The target is the monooxygenase YcnE from Methanimicrococcus: MLIVNAVIKIKPGTEKEFLEKVQPLITASRKDEGCLSYALFKSTEEENSFMMIEQWENPEMLEKHSQQPHYLKFGEDAGPLMAAELSIQAYPVAD

The starting design is a 65-residue minibinder: NNGETEEERKERFRRRLLRRLAEKQKMAEYYRKEAERTGSDGATGAYAWYRFMVFRIEILLSLLD

Co-folded model of the target and the binder:
């Protein structure tokens, strides 16, 4: 099992558009092969900062997810809203 | 995969990741230059997105040790 934490920082004033664009990604990603969970969290301390917390069966399912139409579309829609380089951490977990 | 060993499957996956890494690095460089040339928010955002994809692929490669 693989746990993924993706930090997303958006431009001030873009939260409503971001949340609208990310919802189809979340809904479709939960149905992707090997997706065990997929949820977005908002920081209580840093404005315009979010974390996507994901769980995947294995690294291959995560890579396959990154090639899906809903993932690529989110990149196109949300890219202009990003304020900073996104960061990601992935943690292998023993079953 | 027809008769493929686990090692062969892992190596095929590594090669796919390396190919995609090269693709995303090229796109990141393209948008880095566009952002410098134009000052465009769109190009800056695209650069950030492709840098994120590069970083993702690098993490996946590190898990294949």
């Amino acid at each position: 099992m693989l746990i993924v934490n993706a930090v997303i920082k958006i431009k001030p004033g873009t939260e409503k558009e971001f949340l609208e664009k990310v919802q189809p990604l979340i809904t479709a990603s939960r149905k992707d092969e090997g997706c065990l969970s997929y949820a977005l969290f908002k920081s209580t301390e840093e404005e315009n900062s979010f974390m996507m917390i994901e769980q995947w069966e294995n690294p291959e399912m995560l890579e396959k997810h990154s090639q899906q139409p809903h993932y690529l579309k989110f990149g196109e829609d949300a890219g202009p809203l990003m304020a900073a380089e996104l960061s990601i951490q992935a943690y292998p977990v023993a079953d | 995969n027809n008769g493929e060993t686990e090692e062969e499957r892992k190596e095929r996956f590594r090669r796919r990741l390396l190919r995609r890494l090269a693709e995303k690095q090229k796109m990141a460089e393209y948008y880095r230059k566009e952002a410098e040339r134009t000052g465009s928010d769109g190009a800056t955002g695209a650069y950030a997105w492709y840098r994120f994809m590069v970083f993702r692929i690098e993490i996946l490669l590190s898990l294949l040790d």

The site on the target spans helices and strands. Its helical side offers Pro59, Leu62, Tyr71 and Phe74, along with the acidic Glu60 and Glu63. The strands contribute nonpolar residues, including Leu2, Ala6, Ile88 and Pro92, and a loop from Met82 to Leu86 lies alongside. The binder's first helix meets the acidic patch, while its second helix reaches across the helices, strands and loop.

All the structures and outcomes described here are computational predictions, judged at the interface, and none is measured. Each round mutates the parent sequence, meaning the best design so far, and is compared with it.

What does Trp49Tyr do in the binder's second helix? The variant is predicted to bind far worse, and the parent sequence stays. Trp49 rests against the target's Tyr71, Phe74 and Gly75, whereas the tyrosine variant cannot be placed reliably on the target. A hydroxyl may be unwelcome on this largely nonpolar surface, but there is no dependable structure to confirm that.

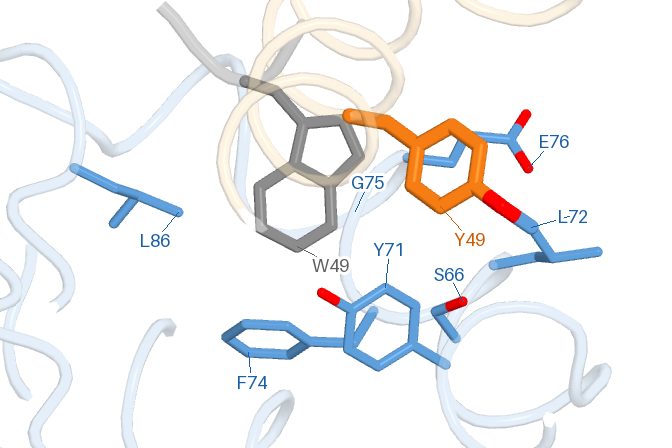
Trp49Tyr is shown with the old side chain in gray, the new one in orange and target residues, including Tyr71, Phe74 and Gly75, in blue. Dashes in these pictures mark polar contacts in a single prediction; the text follows the consensus of the predictions, so the two can differ.

How does Ile59Leu fare, farther along the same helix? Predicted binding is about the same, so the mutation is not kept. Isoleucine lies against the target's strand at Ile88, and leucine holds that contact while also reaching Ala90. Either nonpolar shape seems to suit the spot.

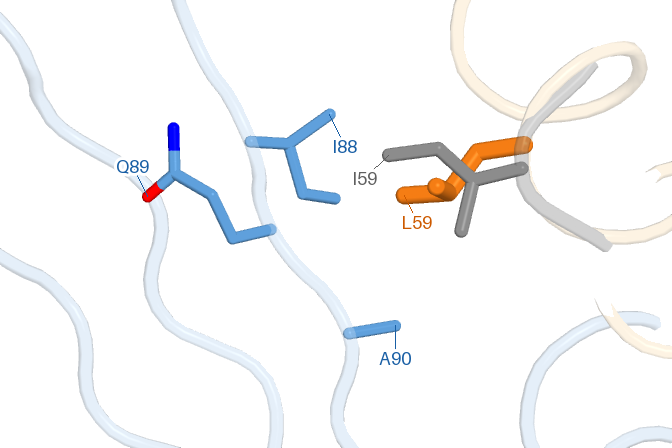
Ile59Leu is shown beside the target's Ile88, Gln89 and Ala90.

What happens when Phe52Tyr adds a hydroxyl to a ring in the second helix? The predicted stability of the complex hardly moves, and Phe52 stays. Both rings sit against the target's Ala6, Leu86 and Ile88, which suggests that the ring does the work and the hydroxyl is merely accommodated.

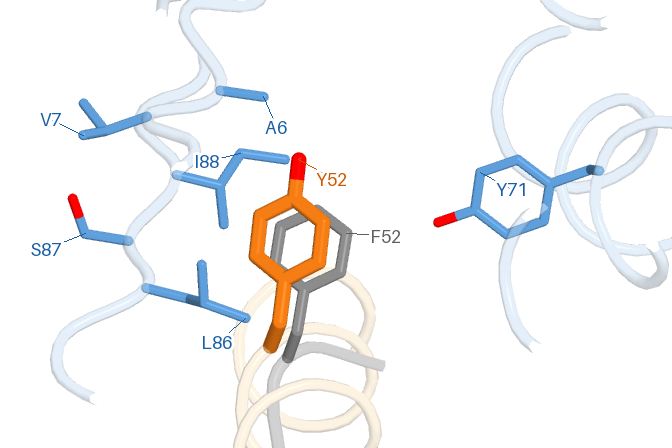
Phe52Tyr appears with the target's Ala6, Tyr71, Leu86 and Ile88.

How does position 59 respond to the smaller, more polar side chain of Ile59Thr? This variant is predicted to bind about as well as the parent sequence, which is retained. Threonine touches the target's Ala90 instead of Ile88, and the binder's Phe52 also loses touch with Ile88. The interface appears to absorb this rearrangement.

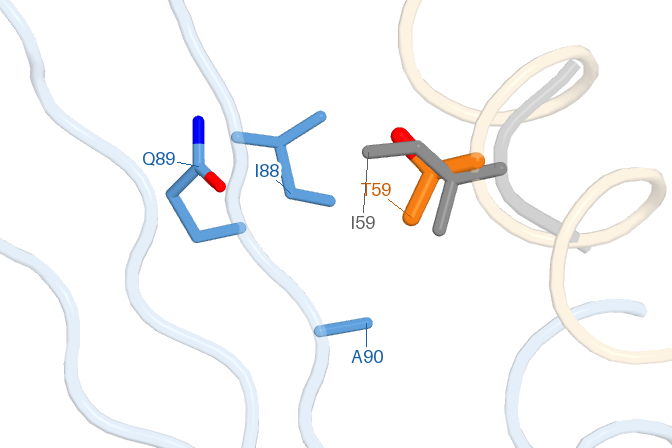
Ile59Thr is drawn next to the target's Ile88, Gln89 and Ala90.

And what of an amide there, with Ile59Asn? Predicted binding is again essentially unchanged, so isoleucine remains. Asparagine trades the contact with the target's Ile88 for Gln89 and Ala90, and forms a hydrogen bond to the backbone of Ala90. A polar group must shed water to make such a bond, which may be why it brings no net gain.

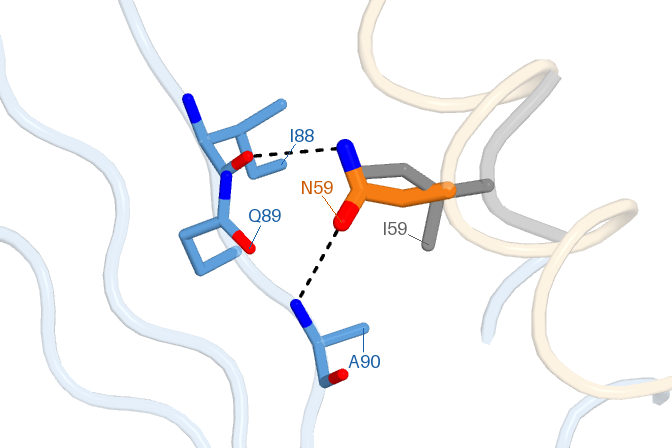
Ile59Asn is seen with target residues Ile88, Gln89 and Ala90.

In the first helix, what follows from Phe13His? The mutation is predicted to destabilize the complex severely and is dropped. Phe13 covers the target's Pro59, Glu60 and Glu63, but with histidine no trustworthy bound arrangement emerges. Proline and the carbon stems of glutamates can make a good seat for a nonpolar ring, and the smaller, more polar histidine probably fits it poorly.

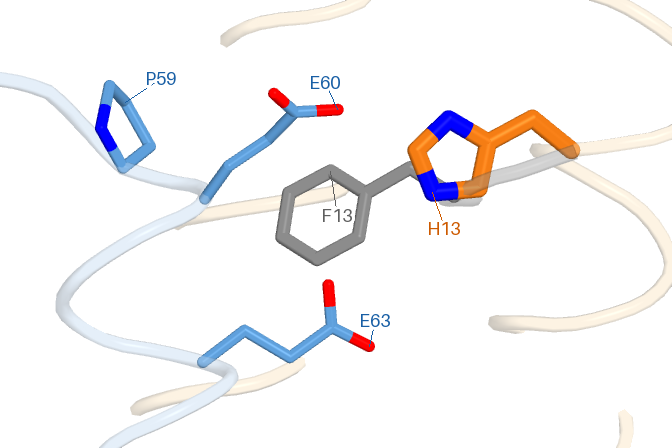
Phe13His is shown near the target's Pro59, Glu60 and Glu63.

Does it matter if Asp41Glu lengthens an acidic side chain in the second helix? It makes little difference to predicted binding, and the parent sequence stands. Asp41 forms a salt bridge with the target's Lys11, while glutamate loses it and only grazes Pro80. That charge pair therefore seems to contribute little.

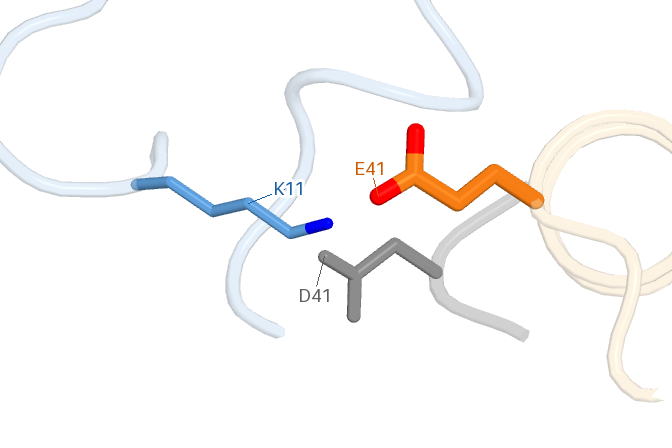
Asp41Glu is pictured with the target's Lys11.

What comes of Ala48Tyr, which puts a large ring in place of a methyl group in the second helix? The variant is predicted to bind far better and becomes the parent sequence. Alanine only skims the target's loop at Met82, Ala84, Glu85 and Leu86. Tyrosine settles against Met82, Ala83, Ala84 and Glu85, so the gain likely comes from covering loop surface that alanine is too short to bury.

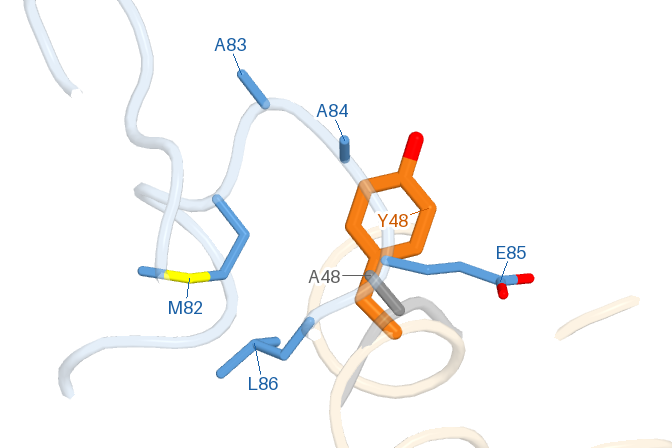
Ala48Tyr is shown beside the target's residues Met82 through Leu86.

With Tyr48 in place, how does Phe13Tyr fare? Predicted binding is much worse, so Phe13 is kept. Tyrosine still meets the target's Glu60 and Glu63 but loses Pro59, which the binder's Leu63 now touches. Taken with the histidine result, this suggests that position 13 needs a wholly nonpolar ring against the proline.

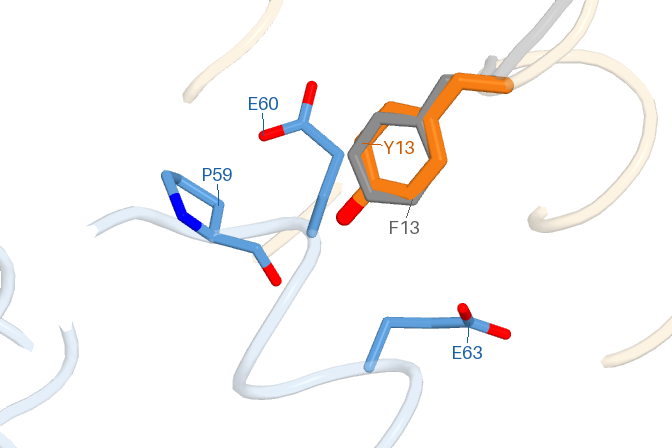
Phe13Tyr appears alongside the target's Pro59, Glu60 and Glu63.

What does reversing a charge with Arg56Glu do in the second helix? The mutation is predicted to stabilize the complex and joins Tyr48 in the parent sequence. Like arginine, glutamate hydrogen-bonds to the target's Tyr71 and touches Ile88, but it leans on Leu62 rather than Tyr71. The binder's Trp49, Phe52 and Phe55 gain contacts with the target's Leu86, Tyr71 and Glu85, respectively, while its Leu17 loses Glu63 and its Tyr48 loses Ala83. The shorter side chain may let the nearby rings sit closer, so charge need not be the explanation.

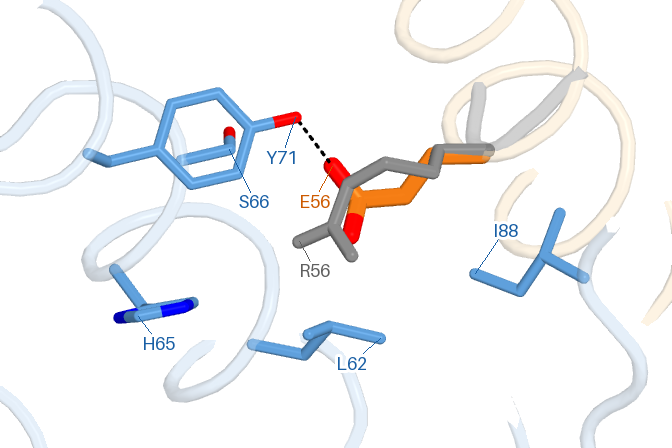
Arg56Glu is drawn among the target's Leu62, His65, Ser66, Tyr71 and Ile88.

What if Phe52Ile exchanges a ring for a branched side chain? The design is predicted to bind far worse and is set aside. Isoleucine keeps the target's Leu86 and Ile88 but misses Ala6 and Tyr71. The binder's Trp49, Met53 and Phe55 also lose contacts, although its Tyr47 gains a hydrogen bond to Glu85 and its Tyr48 regains Ala83. Since tyrosine is tolerated here in an earlier round, the reach of an aromatic ring seems to matter more than nonpolar character alone.

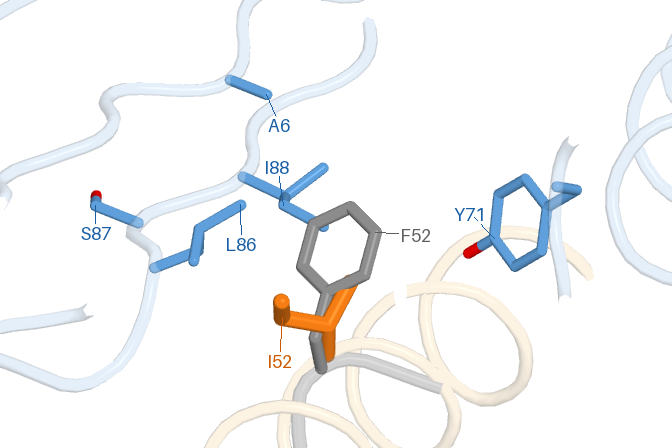
Phe52Ile is shown with the target's Ala6, Tyr71, Leu86 and Ile88.

One residue along, what is the effect of Met53Phe? It is predicted to destabilize the complex greatly, so methionine stays. Met53 touches the target's Tyr71, and phenylalanine adds Ser66 and Leu72. The binder's Tyr48 regains Ala83, but its Phe52, Phe55 and Ile59 part from the target's Tyr71, Glu85 and Gln89, respectively. The rigid ring may win its own contacts by propping the helix away from others.

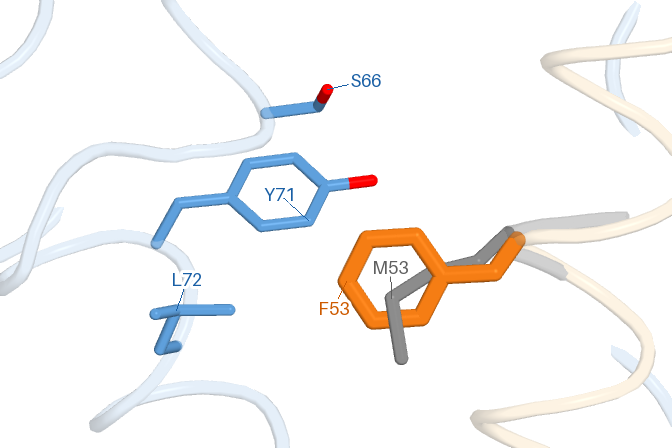
Met53Phe is seen beside the target's Ser66, Tyr71 and Leu72.

Back at position 49, how does Trp49Phe compare? Predicted binding holds about level, and tryptophan is retained. Phenylalanine keeps the target's Tyr71 and Gly75, gives up Phe74 and Leu86, and picks up Leu72. A smaller ring can thus serve, which points to the hydroxyl as tyrosine's problem, though the two mutations are made in different parent sequences.

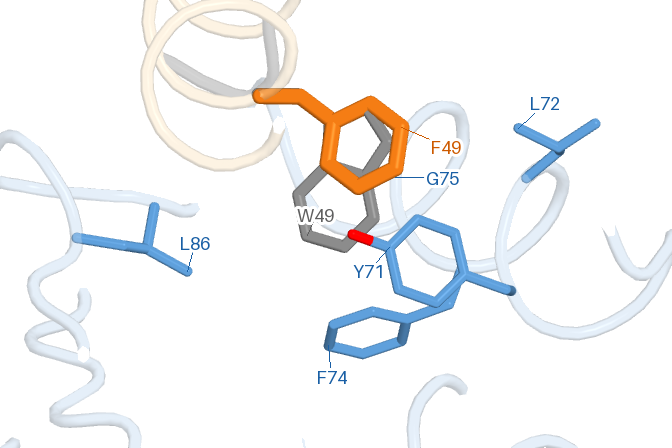
Trp49Phe appears with the target's Tyr71, Leu72, Phe74, Gly75 and Leu86.

Near the end of the second helix, what does Leu63Met change? The complex is predicted to be about as stable as before, and Leu63 remains. Both side chains meet the target's Leu2, Pro59 and Pro92, with methionine also reaching Ala90. This nonpolar patch seems adequately covered by either.

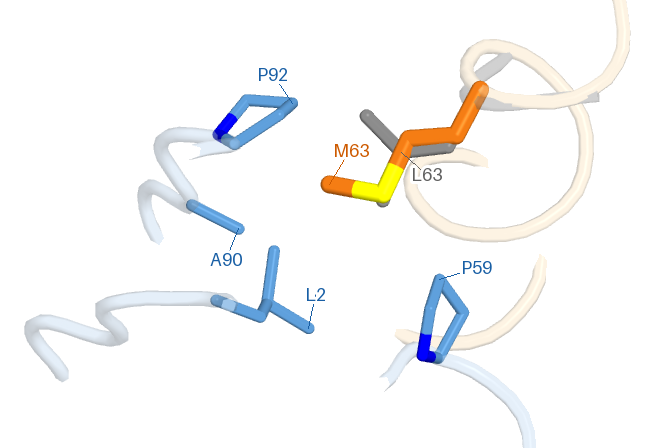
Leu63Met is drawn with the target's Leu2, Pro59, Ala90 and Pro92.

What happens when Tyr47Arg brings a positive charge to the second helix? There is no appreciable change in predicted binding, and the mutation is left behind. Tyr47 only brushes the target's Glu85, and arginine makes no lasting contact at all. An opposite charge in the neighborhood does not guarantee a salt bridge.

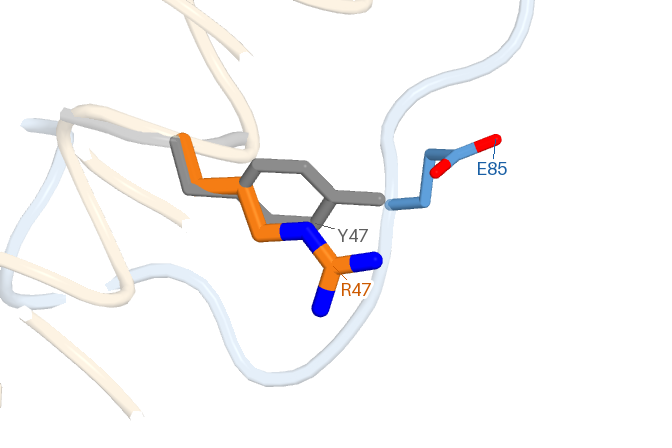
Tyr47Arg is pictured near the target's Glu85.

How does removing a charge from the first helix with Arg20Gln play out? The variant is predicted to bind much like the parent sequence, which stays. Arg20 makes a salt bridge with the target's Glu63, hydrogen-bonds to Ser66 and lies against Gln67. Glutamine engages only Glu63, touching it and forming a hydrogen bond, and that apparently suffices.

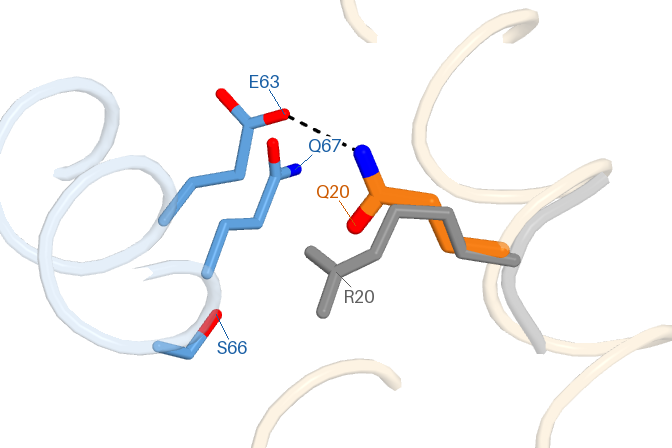
Arg20Gln is shown with the target's Glu63, Ser66 and Gln67.

What does an aromatic ring do at position 56, with Glu56Tyr? This design is predicted to bind worse, so glutamate is kept. Tyrosine touches the target's Leu62, Ser66, Tyr71 and Ile88, and its hydrogen bond goes to the backbone of Leu62 instead of to Tyr71. The binder's Leu17 and Tyr48 recover their earlier contacts, but Trp49, Phe52 and Phe55 lose those gained with glutamate. As with arginine, a larger side chain here appears to hold these rings back.

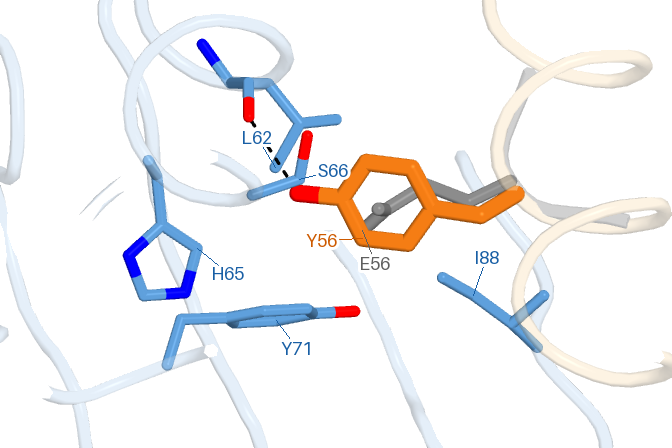
Glu56Tyr is seen among the target's Leu62, His65, Ser66, Tyr71 and Ile88.

How does the first helix respond to Arg16His? Predicted stability is much the same, and Arg16 stays. Histidine replaces the salt bridge to the target's Glu63 with a hydrogen bond and close contact. Elsewhere, the binder's Leu17 gains Glu63 and its Asp41 gains Pro80, while its Phe52 loses Tyr71. As at position 20, a polar partner for Glu63 seems to be enough.

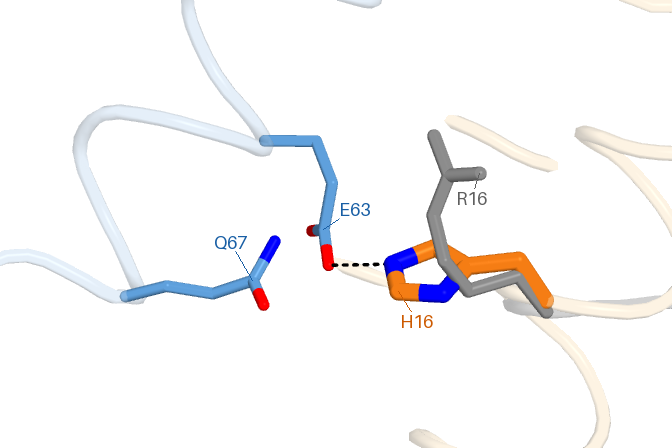
Arg16His appears beside the target's Glu63 and Gln67.

What results from the smaller ring of Tyr47His? The variant is predicted to bind about equally well and is not carried forward. Tyrosine's faint touch on the target's Glu85 gives way to no consistent contact, and the binder's Arg51 no longer lies snugly against Glu85. Position 47 appears to be peripheral to the interface.

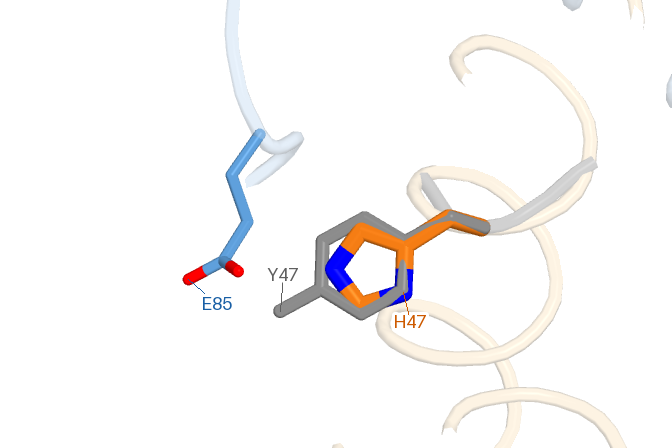
Tyr47His is drawn next to the target's Glu85.

The best design overall carries Ala48Tyr+Arg56Glu, has a confidently modelled interface and is predicted to bind far better than the start: NNGETEEERKERFRRRLLRRLAEKQKMAEYYRKEAERTGSDGATGAYYWYRFMVFEIEILLSLLD

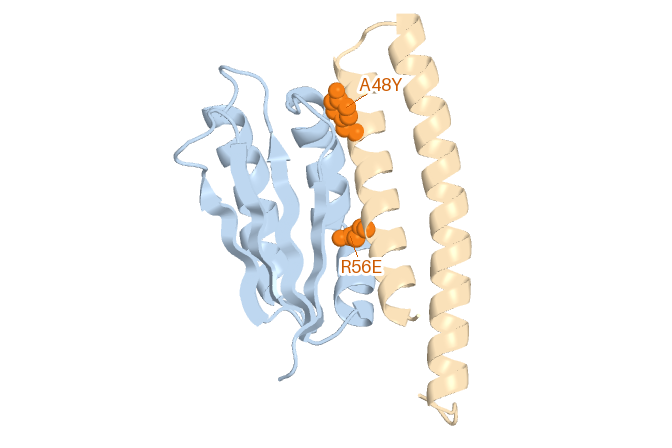
The whole final complex is shown with the target in pale blue, the binder in pale orange and the side chains of Ala48Tyr+Arg56Glu as orange spheres.

Against this target, the predictions favor a cluster of aromatic rings on the binder's second helix. Tyrosine at 48 covers the target's loop around Met82 and Glu85, tryptophan or phenylalanine at 49 meets Tyr71 and Gly75, and phenylalanine or tyrosine at 52 spans Ala6, Leu86 and Ile88. Beside them, the predictions prefer a flexible methionine at 53 and a glutamate at 56 that hydrogen-bonds to the target's Tyr71. On the first helix, they favor phenylalanine at 13, against the target's Pro59.

Binder positions 16, 20, 41, 47, 59 and 63 tolerate the single mutations tried, so their salt bridges and exact shapes seem to matter less. The predictions argue against a more polar ring at 13, tyrosine at 49, loss of the ring at 52, and bulky residues at 53 or 56, whose own contacts appear to come at the expense of the aromatic cluster.